The target is CopZ, a small bacterial copper chaperone, and the sequence used here may be one domain of a longer protein. The binder is an antibody Fv, with its heavy chain called HC and its light chain LC. All the structures were modelled, and every statement about binding is a prediction drawn from those modelled interfaces, with nothing measured. Residues are numbered sequentially along each chain, not by an antibody scheme.

Target, CopZ: MKTSEIKIKGMSCNHCVASIQKALSALEGVKSVDVSLENEMATVEYDEAKTEESIFKNVIDDIGFEAV

Starting antibody, HC then LC: VH: EVQLVESGPALVKPTQTLTLTCSFSGFSLTNSLVGDSWIRQPPGKALEWLALIEDIDGKNYITYSSSLKTRLTISKDTSKSQVVLTMTNMDPVDTATYYCARMERLILGGGTFFSLWGRGTLVTVSS VL: QPVLTQPPSASGTPGQRVTISCSGSSSNIGRRKVSWYQQVPGTAPKLLIYGKNNRASGVPDRFSGSKSATSASLAISGLQSEDEADYYCAAGDSSLPHRVVFGGGTKLTVL

Folding the sequences together gives this model.
């Protein structure tokens, strides 16, 4: 199990938080997701044999935000 | 299979409030975030996005077009299978075909798109 | 005015390849995937292309999309008379979360 902290630009509202939370939680190999509006960050706990941080960044971009 | 059908008045007088209903039937699950949008098209002109209502884990989240935000309200009644748009203070420039559409945000390389469109309803604003 | 810029018209003869351009900015096409819609006169738009280069169900493989920098292109190979329609591009825009912006539309005439 690994944990990634991903900075997110363009996250300004609770709709943003809910969208990112739902999208990352749906990915195979993701165990938990915590999205912080005040820290502008997603914290993802995942199985490194099944997924990786670059996939999380791509998902965040695909739903309308910018992973840094 | 999901089907979207718009309904509402064909003729509205200036200053009146327009109420449009999108009735949907069936259910379609995708591995995506799914919402319902309103989009309009004045005769002979381009498409203009108006509003989104998106259900995430039983809670509705709403976004409006910035230029029309003060005139728009969108709501969803899942028990009636309806999405409702109201637009206040109608003007002849608001004459358009109004569409409801399903907006999807696909988490694995799909981006944002309108997967399903209703047939549209023409609303004429005239004294 | 539409946020994304498309030529107002395009034309070709049956069997030719035509492309329709869609110009945006770093706040939309530069960061977001582009979708394309066909609207036959008198009908609702229908989805053609979404994501990186996904065709919607039932769309022939002679339709394809591409994107470079802040511009996108719809290509139609083996042009047929039934391809005569209006074509719109769309993308998300960073000016407002969840906002979608459209191109002005391109009327394609098959000669």
């Amino acid at each position: 199990m690994k944990t990634s902290e991903i900075k997110i630009k363009g996250m300004s509202c609770n709709h943003c938080v809910a969208s990112i939370q739902k999208a990352l939680s749906a990915l195979e190999g993701v165990k938990s997701v915590d999205v912080s509006l005040e820290n502008e960050m997603a914290t993802v706990e995942y199985d490194e044999a099944k997924t990786e941080e670059s996939i999380f960044k791509n998902v965040i971009d695909d739903i309308g935000f910018e992973a840094v | 299979e999901v089907q979207l059908v718009e309904s509402g008045p064909a003729l509205v007088k200036p200053t009146q409030t327009l109420t449009l209903t999108c009735s949907f039937s069936g259910f379609s699950l995708t591995n995506s975030l799914v919402g319902d949008s309103w989009i309009r098209q004045p005769p002979g002109k381009a498409l203009e996005w108006l509003a989104l209502i998106e259900d995430i884990d039983g809670k509705n989240y709403i976004t409006y077009s910035s230029s029309l935000k003060t005139r728009l309200t969108i709501s969803k009644d899942t028990s009636k299978s309806q999405v409702v748009l109201t637009m206040t203070n109608m003007d002849p420039v608001d004459t358009a075909t109004y569409y409801c559409a399903r907006m999807e945000r696909l988490i694995l390389g799909g981006g944002t798109f309108f997967s399903l469109w209703g047939r549209g309803t023409l609303v004429t604003v005239s004294s | 005015q539409p946020v994304l810029t498309q030529p107002p018209s395009a034309s070709g003869t049956p069997g030719q390849r035509v492309t329709i351009s869609c110009s945006g900015s770093s706040s939309n096409i530069g960061r977001r995937k582009v979708s394309w819609y066909q609207q036959v006169p008198g009908t609702a738009p229908k989805l053609l292309i979404y994501g990186k280069n996904n065709r919607a169900s039932g769309v022939p493989d002679r339709f394809s999309g591409s994107k470079s920098a802040t511009s996108a292109s719809l290509a139609i190979s083996g042009l047929q008379s039934e391809d005569e329609a209006d074509y719109y591009c769309a993308a998300g825009d960073s000016s407002l979360p969840h906002r979608v912006v459209f191109g002005g539309g391109t009327k394609l005439t098959v000669l």

The site covers the first helix of CopZ, from Asn14 to Ala26, the loop leading into it with Cys13, and the end of the second helix with the loop after it, from Val59 to Glu66. It mixes charge (Lys22, Asp62, Glu66) with small and greasy surface (Ala18, Ala23, Ile63, Phe65). In the starting design, HC Asp57 formed a salt bridge with target Lys22, LC Lys33 with Asp62 and LC Arg31 with Glu66. HC Tyr61 packed on Asn14, His15 and Ala18, and HC Arg105 hydrogen-bonded to Ser19 and the backbone of Ile63. This was the first baseline.

The first design carried LC H98F, in the third light-chain loop. Against the baseline, it was predicted to win on affinity. His98 had hydrogen-bonded to target His15 and packed on His15 and Phe65. Phe98 gave up the hydrogen bond but packed on Cys16 as well as on both of those residues. An apolar ring probably suits this greasy patch better. Phe98 joined the baseline.

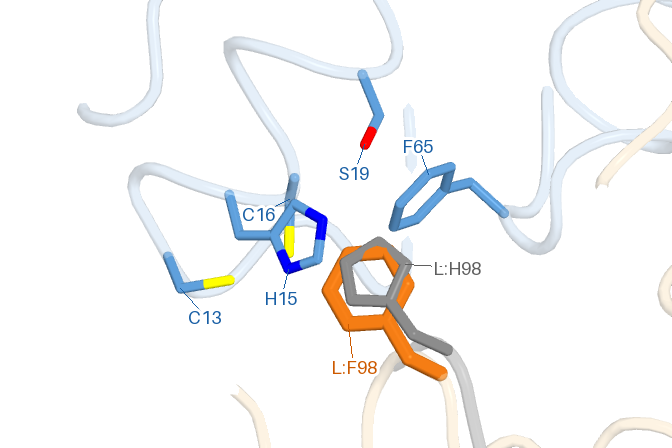
LC H98F beside target residues His15, Cys16 and Phe65, with the old side chain gray, the new one orange and the target's residues blue. These views use one predicted model apiece and draw its polar contacts as dashes; the description keeps to bonds found in a majority of the models.

The next design changed the same position again, with LC F98E. The expected consequence for complex formation was a large loss. Glu98 regained a hydrogen bond to target His15 but lost the packing on Cys16 and Phe65. A charged side chain is likely a poor match for a patch that had held an aromatic ring. The baseline kept Phe98.

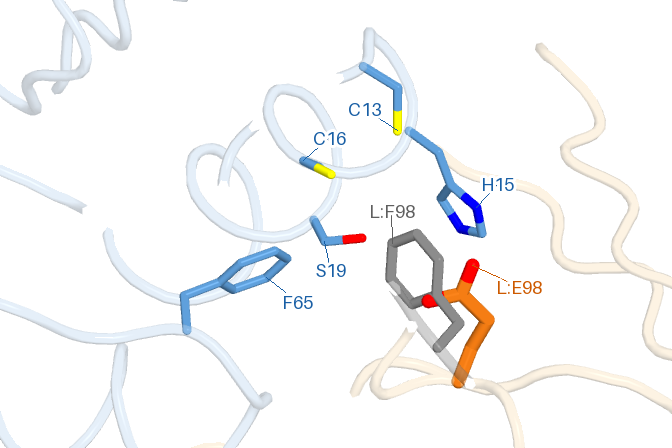
LC F98E beside target residues His15, Cys16 and Phe65.

HC Y61F, in the second heavy-chain loop, removed only a hydroxyl. The interface was likely equal to the baseline's. Phe61 packed on target Asn14, His15 and Ala18 just as Tyr61 had, so the ring appears to do the work and the hydroxyl to add little. The baseline stayed unchanged, with Tyr61.

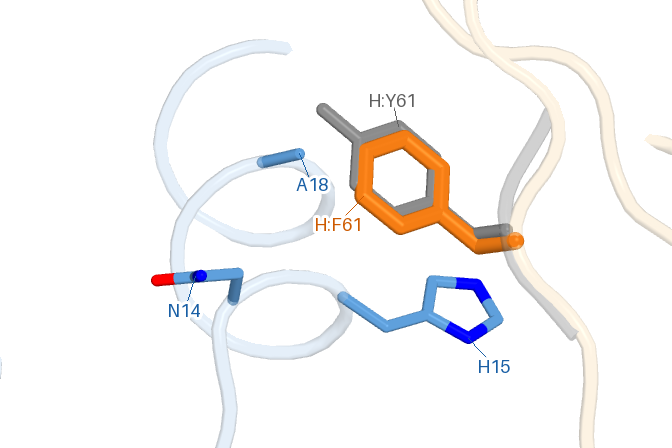
HC Y61F beside target residues Asn14, His15 and Ala18.

Four HC substitutions then came together: S32T in the first loop, D55S in the second, and L106P and I107G in the third. The variant was predicted to bind tighter than the baseline. Thr32 packed on target Lys22, which Ser32 had not touched. Ile107 lost its packing on Ala23 and Val59, but the backbones of Gly107, Gly110 and Gly111 now hydrogen-bonded to Asp62. Neither Ser55 nor Pro106 made a steady contact. Those added hydrogen bonds to an acidic residue may outweigh the lost packing, though the four changes can't be separated. All four joined the baseline.

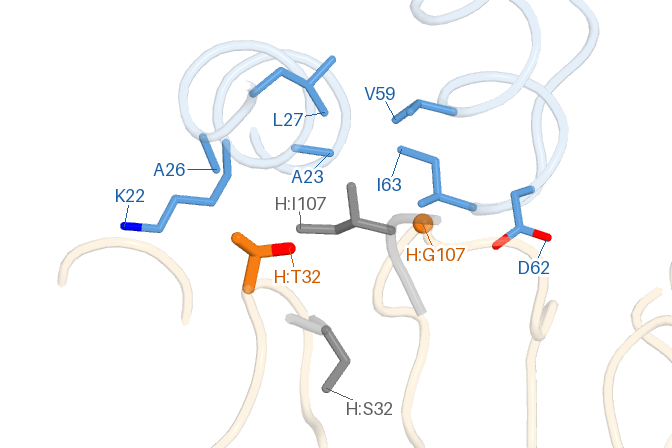
HC I107G and S32T beside target residues Lys22, Ala23, Val59 and Asp62.

HC R105Q tested the arginine in the third heavy-chain loop. The variant was predicted to be a much weaker binder of the target than the baseline. Arg105 had hydrogen-bonded to target Ser19 and to the backbone of Ile63. With Gln105 the model gave no reliable pose, so no new contacts can be read. Glutamine is shorter and uncharged, and probably could not replace those bonds. The baseline kept Arg105.

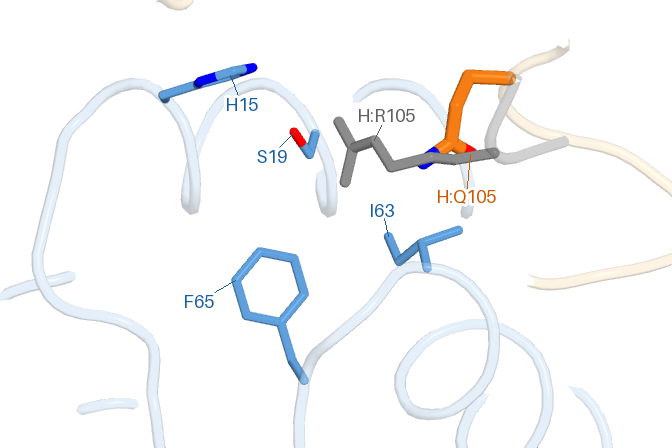
HC R105Q laid onto the earlier design's pose, beside target residues Ser19 and Ile63.

The next design combined HC T32Y and G107W with LC R32F and K33H. Against the baseline, it was predicted to lose heavily on affinity. The old residues had packed on target Lys22 (Thr32), hydrogen-bonded to Asp62 through the backbone (Gly107), contacted Gly64 (Arg32) and formed a salt bridge with Asp62 (Lys33). The complex could not be placed with confidence, and the blame can't be divided among the four. Bulk at 107 and the loss of two basic side chains are both plausible causes. The baseline was unchanged.

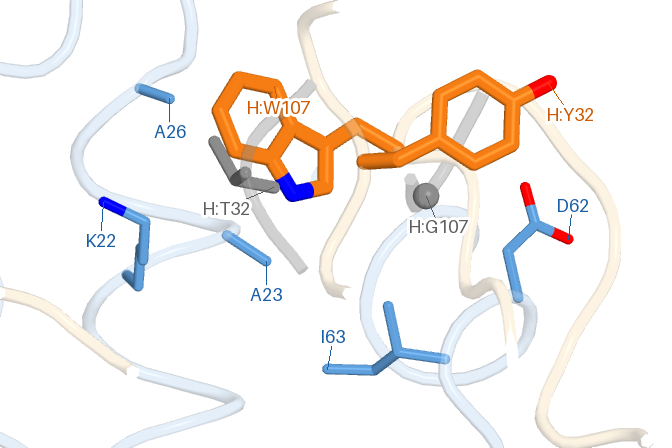
HC G107W and T32Y beside target residues Lys22, Ala23 and Asp62.

LC F98Y put a hydroxyl on the ring at position 98. For complex formation, the predicted consequence was a plain loss. Tyr98 still packed on target His15, Cys16 and Phe65, and even hydrogen-bonded to the backbones of His15 and Cys16. The contacts therefore don't explain the result, although a polar group in a greasy patch may carry a cost. Phe98 stayed in the baseline.

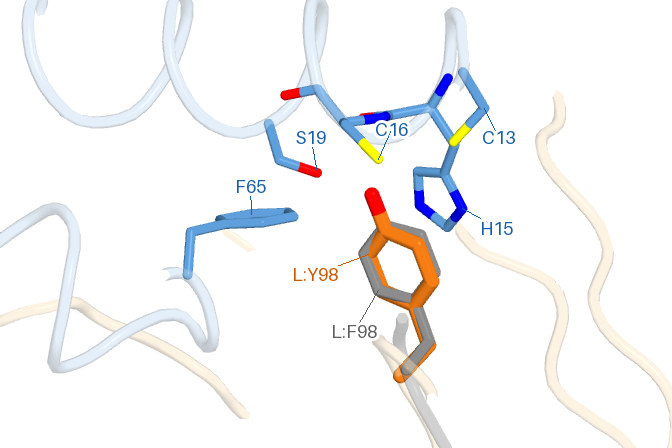
LC F98Y beside target residues His15, Cys16 and Phe65.

Another set of four followed: HC T30S and T32G with LC R32N and F98E. The interface was likely far worse than the baseline's. Thr30 had made no steady contact, while Thr32 had packed on target Lys22, Arg32 had contacted Gly64 and Phe98 had covered His15, Cys16 and Phe65. No dependable pose emerged. F98E had already been costly alone, so it may well have contributed, but the others can't be cleared. The baseline was retained.

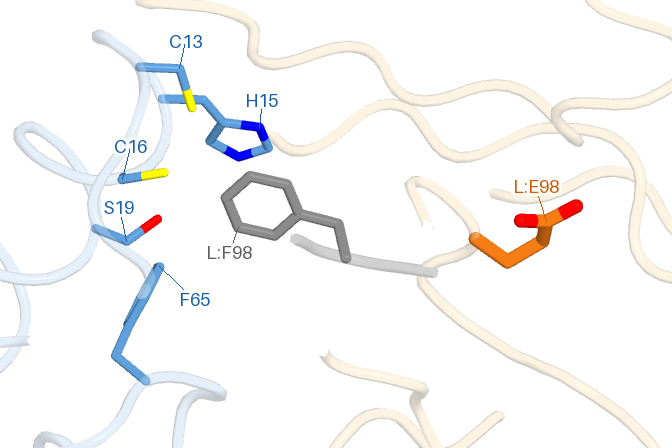
LC F98E laid onto the earlier design's pose, beside target residues His15, Cys16 and Phe65.

Four HC substitutions came next: I56L, D57Q and Y61M in the second loop, and G107V in the third. The variant was predicted to bind far more weakly than the baseline. Leu56 kept its packing on target Ala18 and Lys22 and added Ser19. Gln57, however, lost the salt bridge with Lys22, and Met61 kept only His15 of its three partners. Val107 packed on Ala23, but several backbone hydrogen bonds to Asp62 disappeared. The lost charge pairing is a likely factor, though not an isolated one. The baseline did not change.

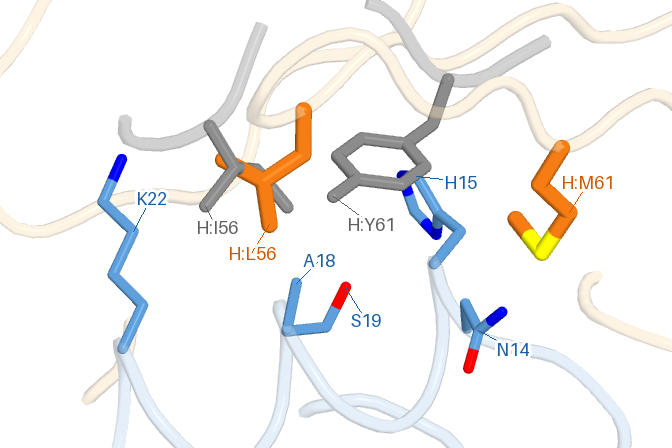
HC I56L and Y61M beside target residues Asn14, His15, Ala18 and Lys22.

HC G111R placed a long, charged side chain in the glycine stretch of the third heavy-chain loop. The variant was predicted to be a much weaker binder than the baseline. The backbone of Gly111 had hydrogen-bonded to target Asp62, and with Arg111 no trustworthy pose was found. Opposite charge alone was evidently not enough, and the added bulk may have been the problem. Gly111 remained.

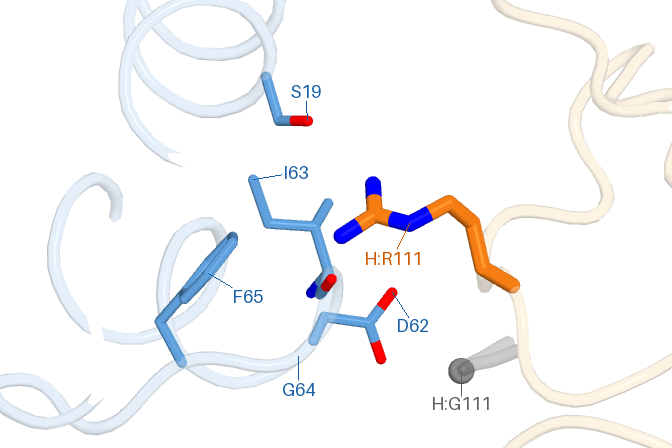
HC G111R laid onto the earlier design's pose, beside target residues Asp62 and Ile63.

HC G107E gave the same loop an acidic side chain. Against the baseline, it was predicted to lose on affinity by a wide margin. Glu107 came only marginally near target Ala26, Val59 and Asp62, and the backbone hydrogen bonds to Asp62 from positions 107, 110 and 111 were gone. Repulsion between two acidic groups is a likely reason. The baseline kept Gly107.

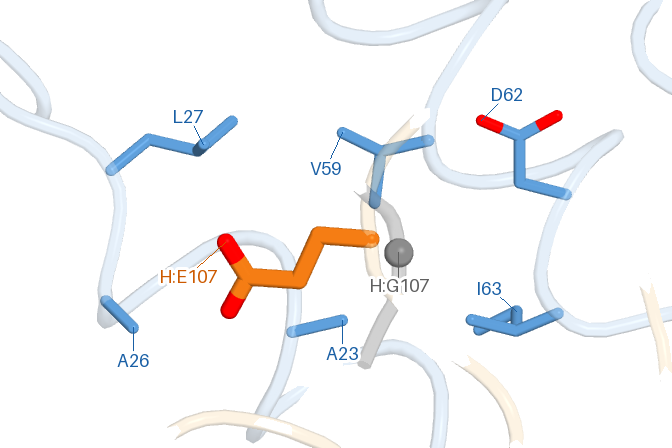
HC G107E beside target residues Ala26, Val59 and Asp62.

LC K52N lay in the second light-chain loop, away from the target. The predicted consequence for complex formation was a plain gain. Neither Lys52 nor Asn52 made a steady contact, and the one recorded change was the loss of the backbone hydrogen bond from HC Gly107 to target Asp62. The contacts offer no explanation. Asn52 joined the baseline.

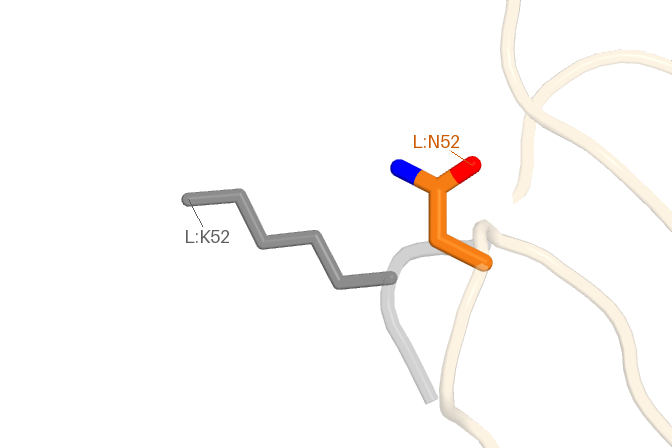
LC K52N, with no target residue close enough to be drawn.

LC K33G removed a whole side chain from the first light-chain loop. The interface was likely worse than the baseline's. Lys33 had formed a salt bridge with target Asp62, and Gly33 made no steady contact. LC Pro97 also lost its packing on Cys16, while the HC Gly107 backbone hydrogen bond to Asp62 returned. That bond apparently did not make up for the missing charge pair. Lys33 stayed.

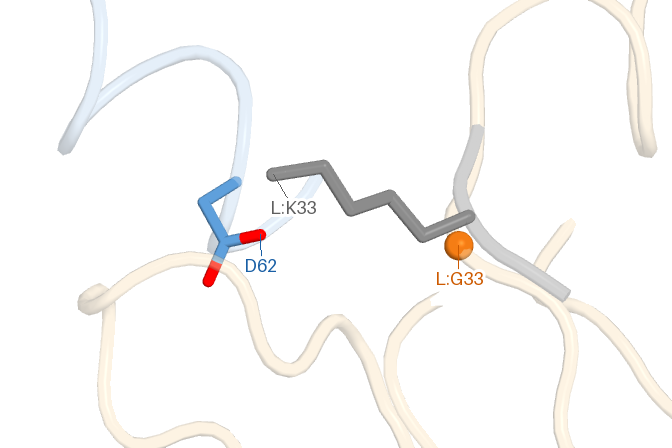
LC K33G beside target residue Asp62.

HC G111R was then tried again, now with LC Asn52 in the baseline. The variant was once more predicted to bind far more weakly. This time a pose could be read: Arg111 made no steady contact, the Gly111 backbone hydrogen bond to target Asp62 was lost, and so was the HC Arg105 hydrogen bond to Ser19. Small packing gains on Cys13, Ser19 and Ile63 did not compensate. A bulky side chain seems poorly tolerated here. The baseline stood.

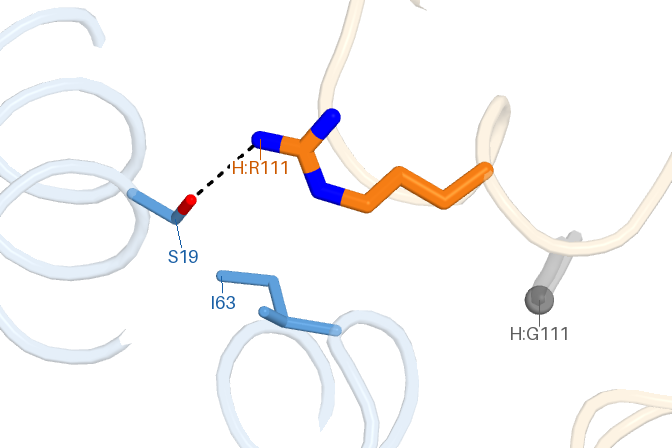
HC G111R, with the old binder laid onto the new pose, beside target residues Ser19 and Ile63.

The next design joined HC D57Q to LC R31S, R32H and F98Y. It was predicted to be a much weaker binder of the target than the baseline. Asp57 and Arg31 had held salt bridges with target Lys22 and Glu66, Arg32 had contacted Gly64, and Phe98 had packed on His15, Cys16 and Phe65. No convincing pose was returned. Losing two charge pairs at once probably hurt, but the shares are unknown. The baseline was kept.

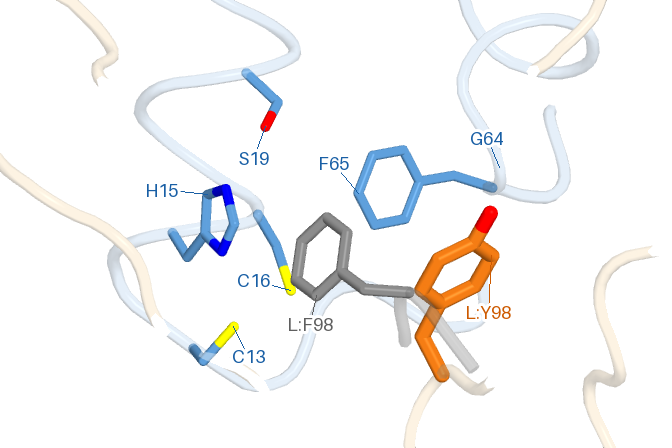
LC F98Y laid onto the earlier design's pose, beside target residues His15, Cys16 and Phe65.

LC F98Y was also made alone on this baseline. Against it, the variant was predicted to lose heavily on affinity. The binder shifted on the target: Tyr98 now packed on Ser19 and Ile63 instead of His15, Cys16 and Phe65, and HC Leu33 lost its packing on Ser19, Lys22 and Ile63. HC Glu54 gained a salt bridge with Lys22, which did not make up the difference. The added hydroxyl may disfavor the original placement. Phe98 remained.

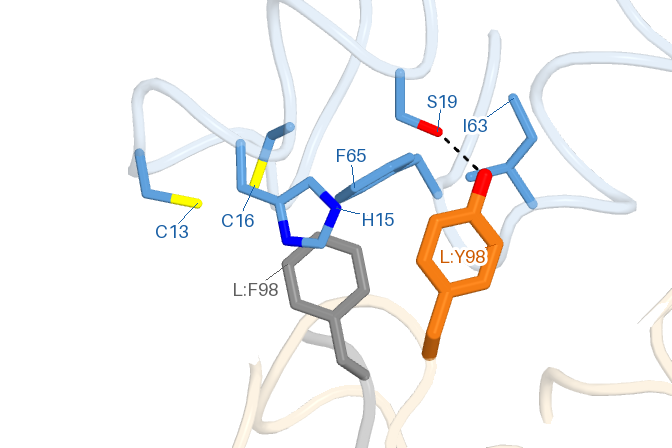
LC F98Y beside target residues His15, Cys16, Ser19, Ile63 and Phe65.

The overall best was therefore the baseline carrying LC H98F and K52N with HC S32T, D55S, L106P and I107G. It was predicted to bind far more strongly than the starting design.

Final design, HC then LC: VH: EVQLVESGPALVKPTQTLTLTCSFSGFSLTNTLVGDSWIRQPPGKALEWLALIESIDGKNYITYSSSLKTRLTISKDTSKSQVVLTMTNMDPVDTATYYCARMERPGLGGGTFFSLWGRGTLVTVSS VL: QPVLTQPPSASGTPGQRVTISCSGSSSNIGRRKVSWYQQVPGTAPKLLIYGNNNRASGVPDRFSGSKSATSASLAISGLQSEDEADYYCAAGDSSLPFRVVFGGGTKLTVL

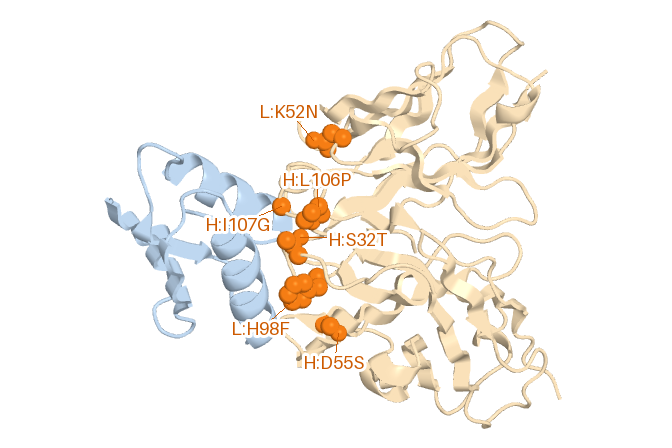
The whole final complex, with the target pale blue, the binder pale orange and the side chains that differ from the start shown as orange spheres.

For this target, the predictions favor an apolar aromatic ring at LC 98, over His15, Cys16 and Phe65. Phenylalanine did better than histidine, glutamate or tyrosine. They also favor arginine at HC 105, reaching Ser19 and Ile63, and lysine at LC 33, paired with Asp62. At HC 61 an aromatic ring is enough, with or without its hydroxyl. The third heavy-chain loop should stay slim near Asp62: glutamate at 107 and arginine at 111 were each costly alone, while tryptophan and valine at 107 failed only in company. Keeping HC Asp57 opposite Lys22, and LC Arg31 and Arg32 near Glu66 and Gly64, looks prudent, but those positions were changed only in combinations. The gain from LC Asn52 is a reminder that a position without contacts can still matter, for reasons these models do not show.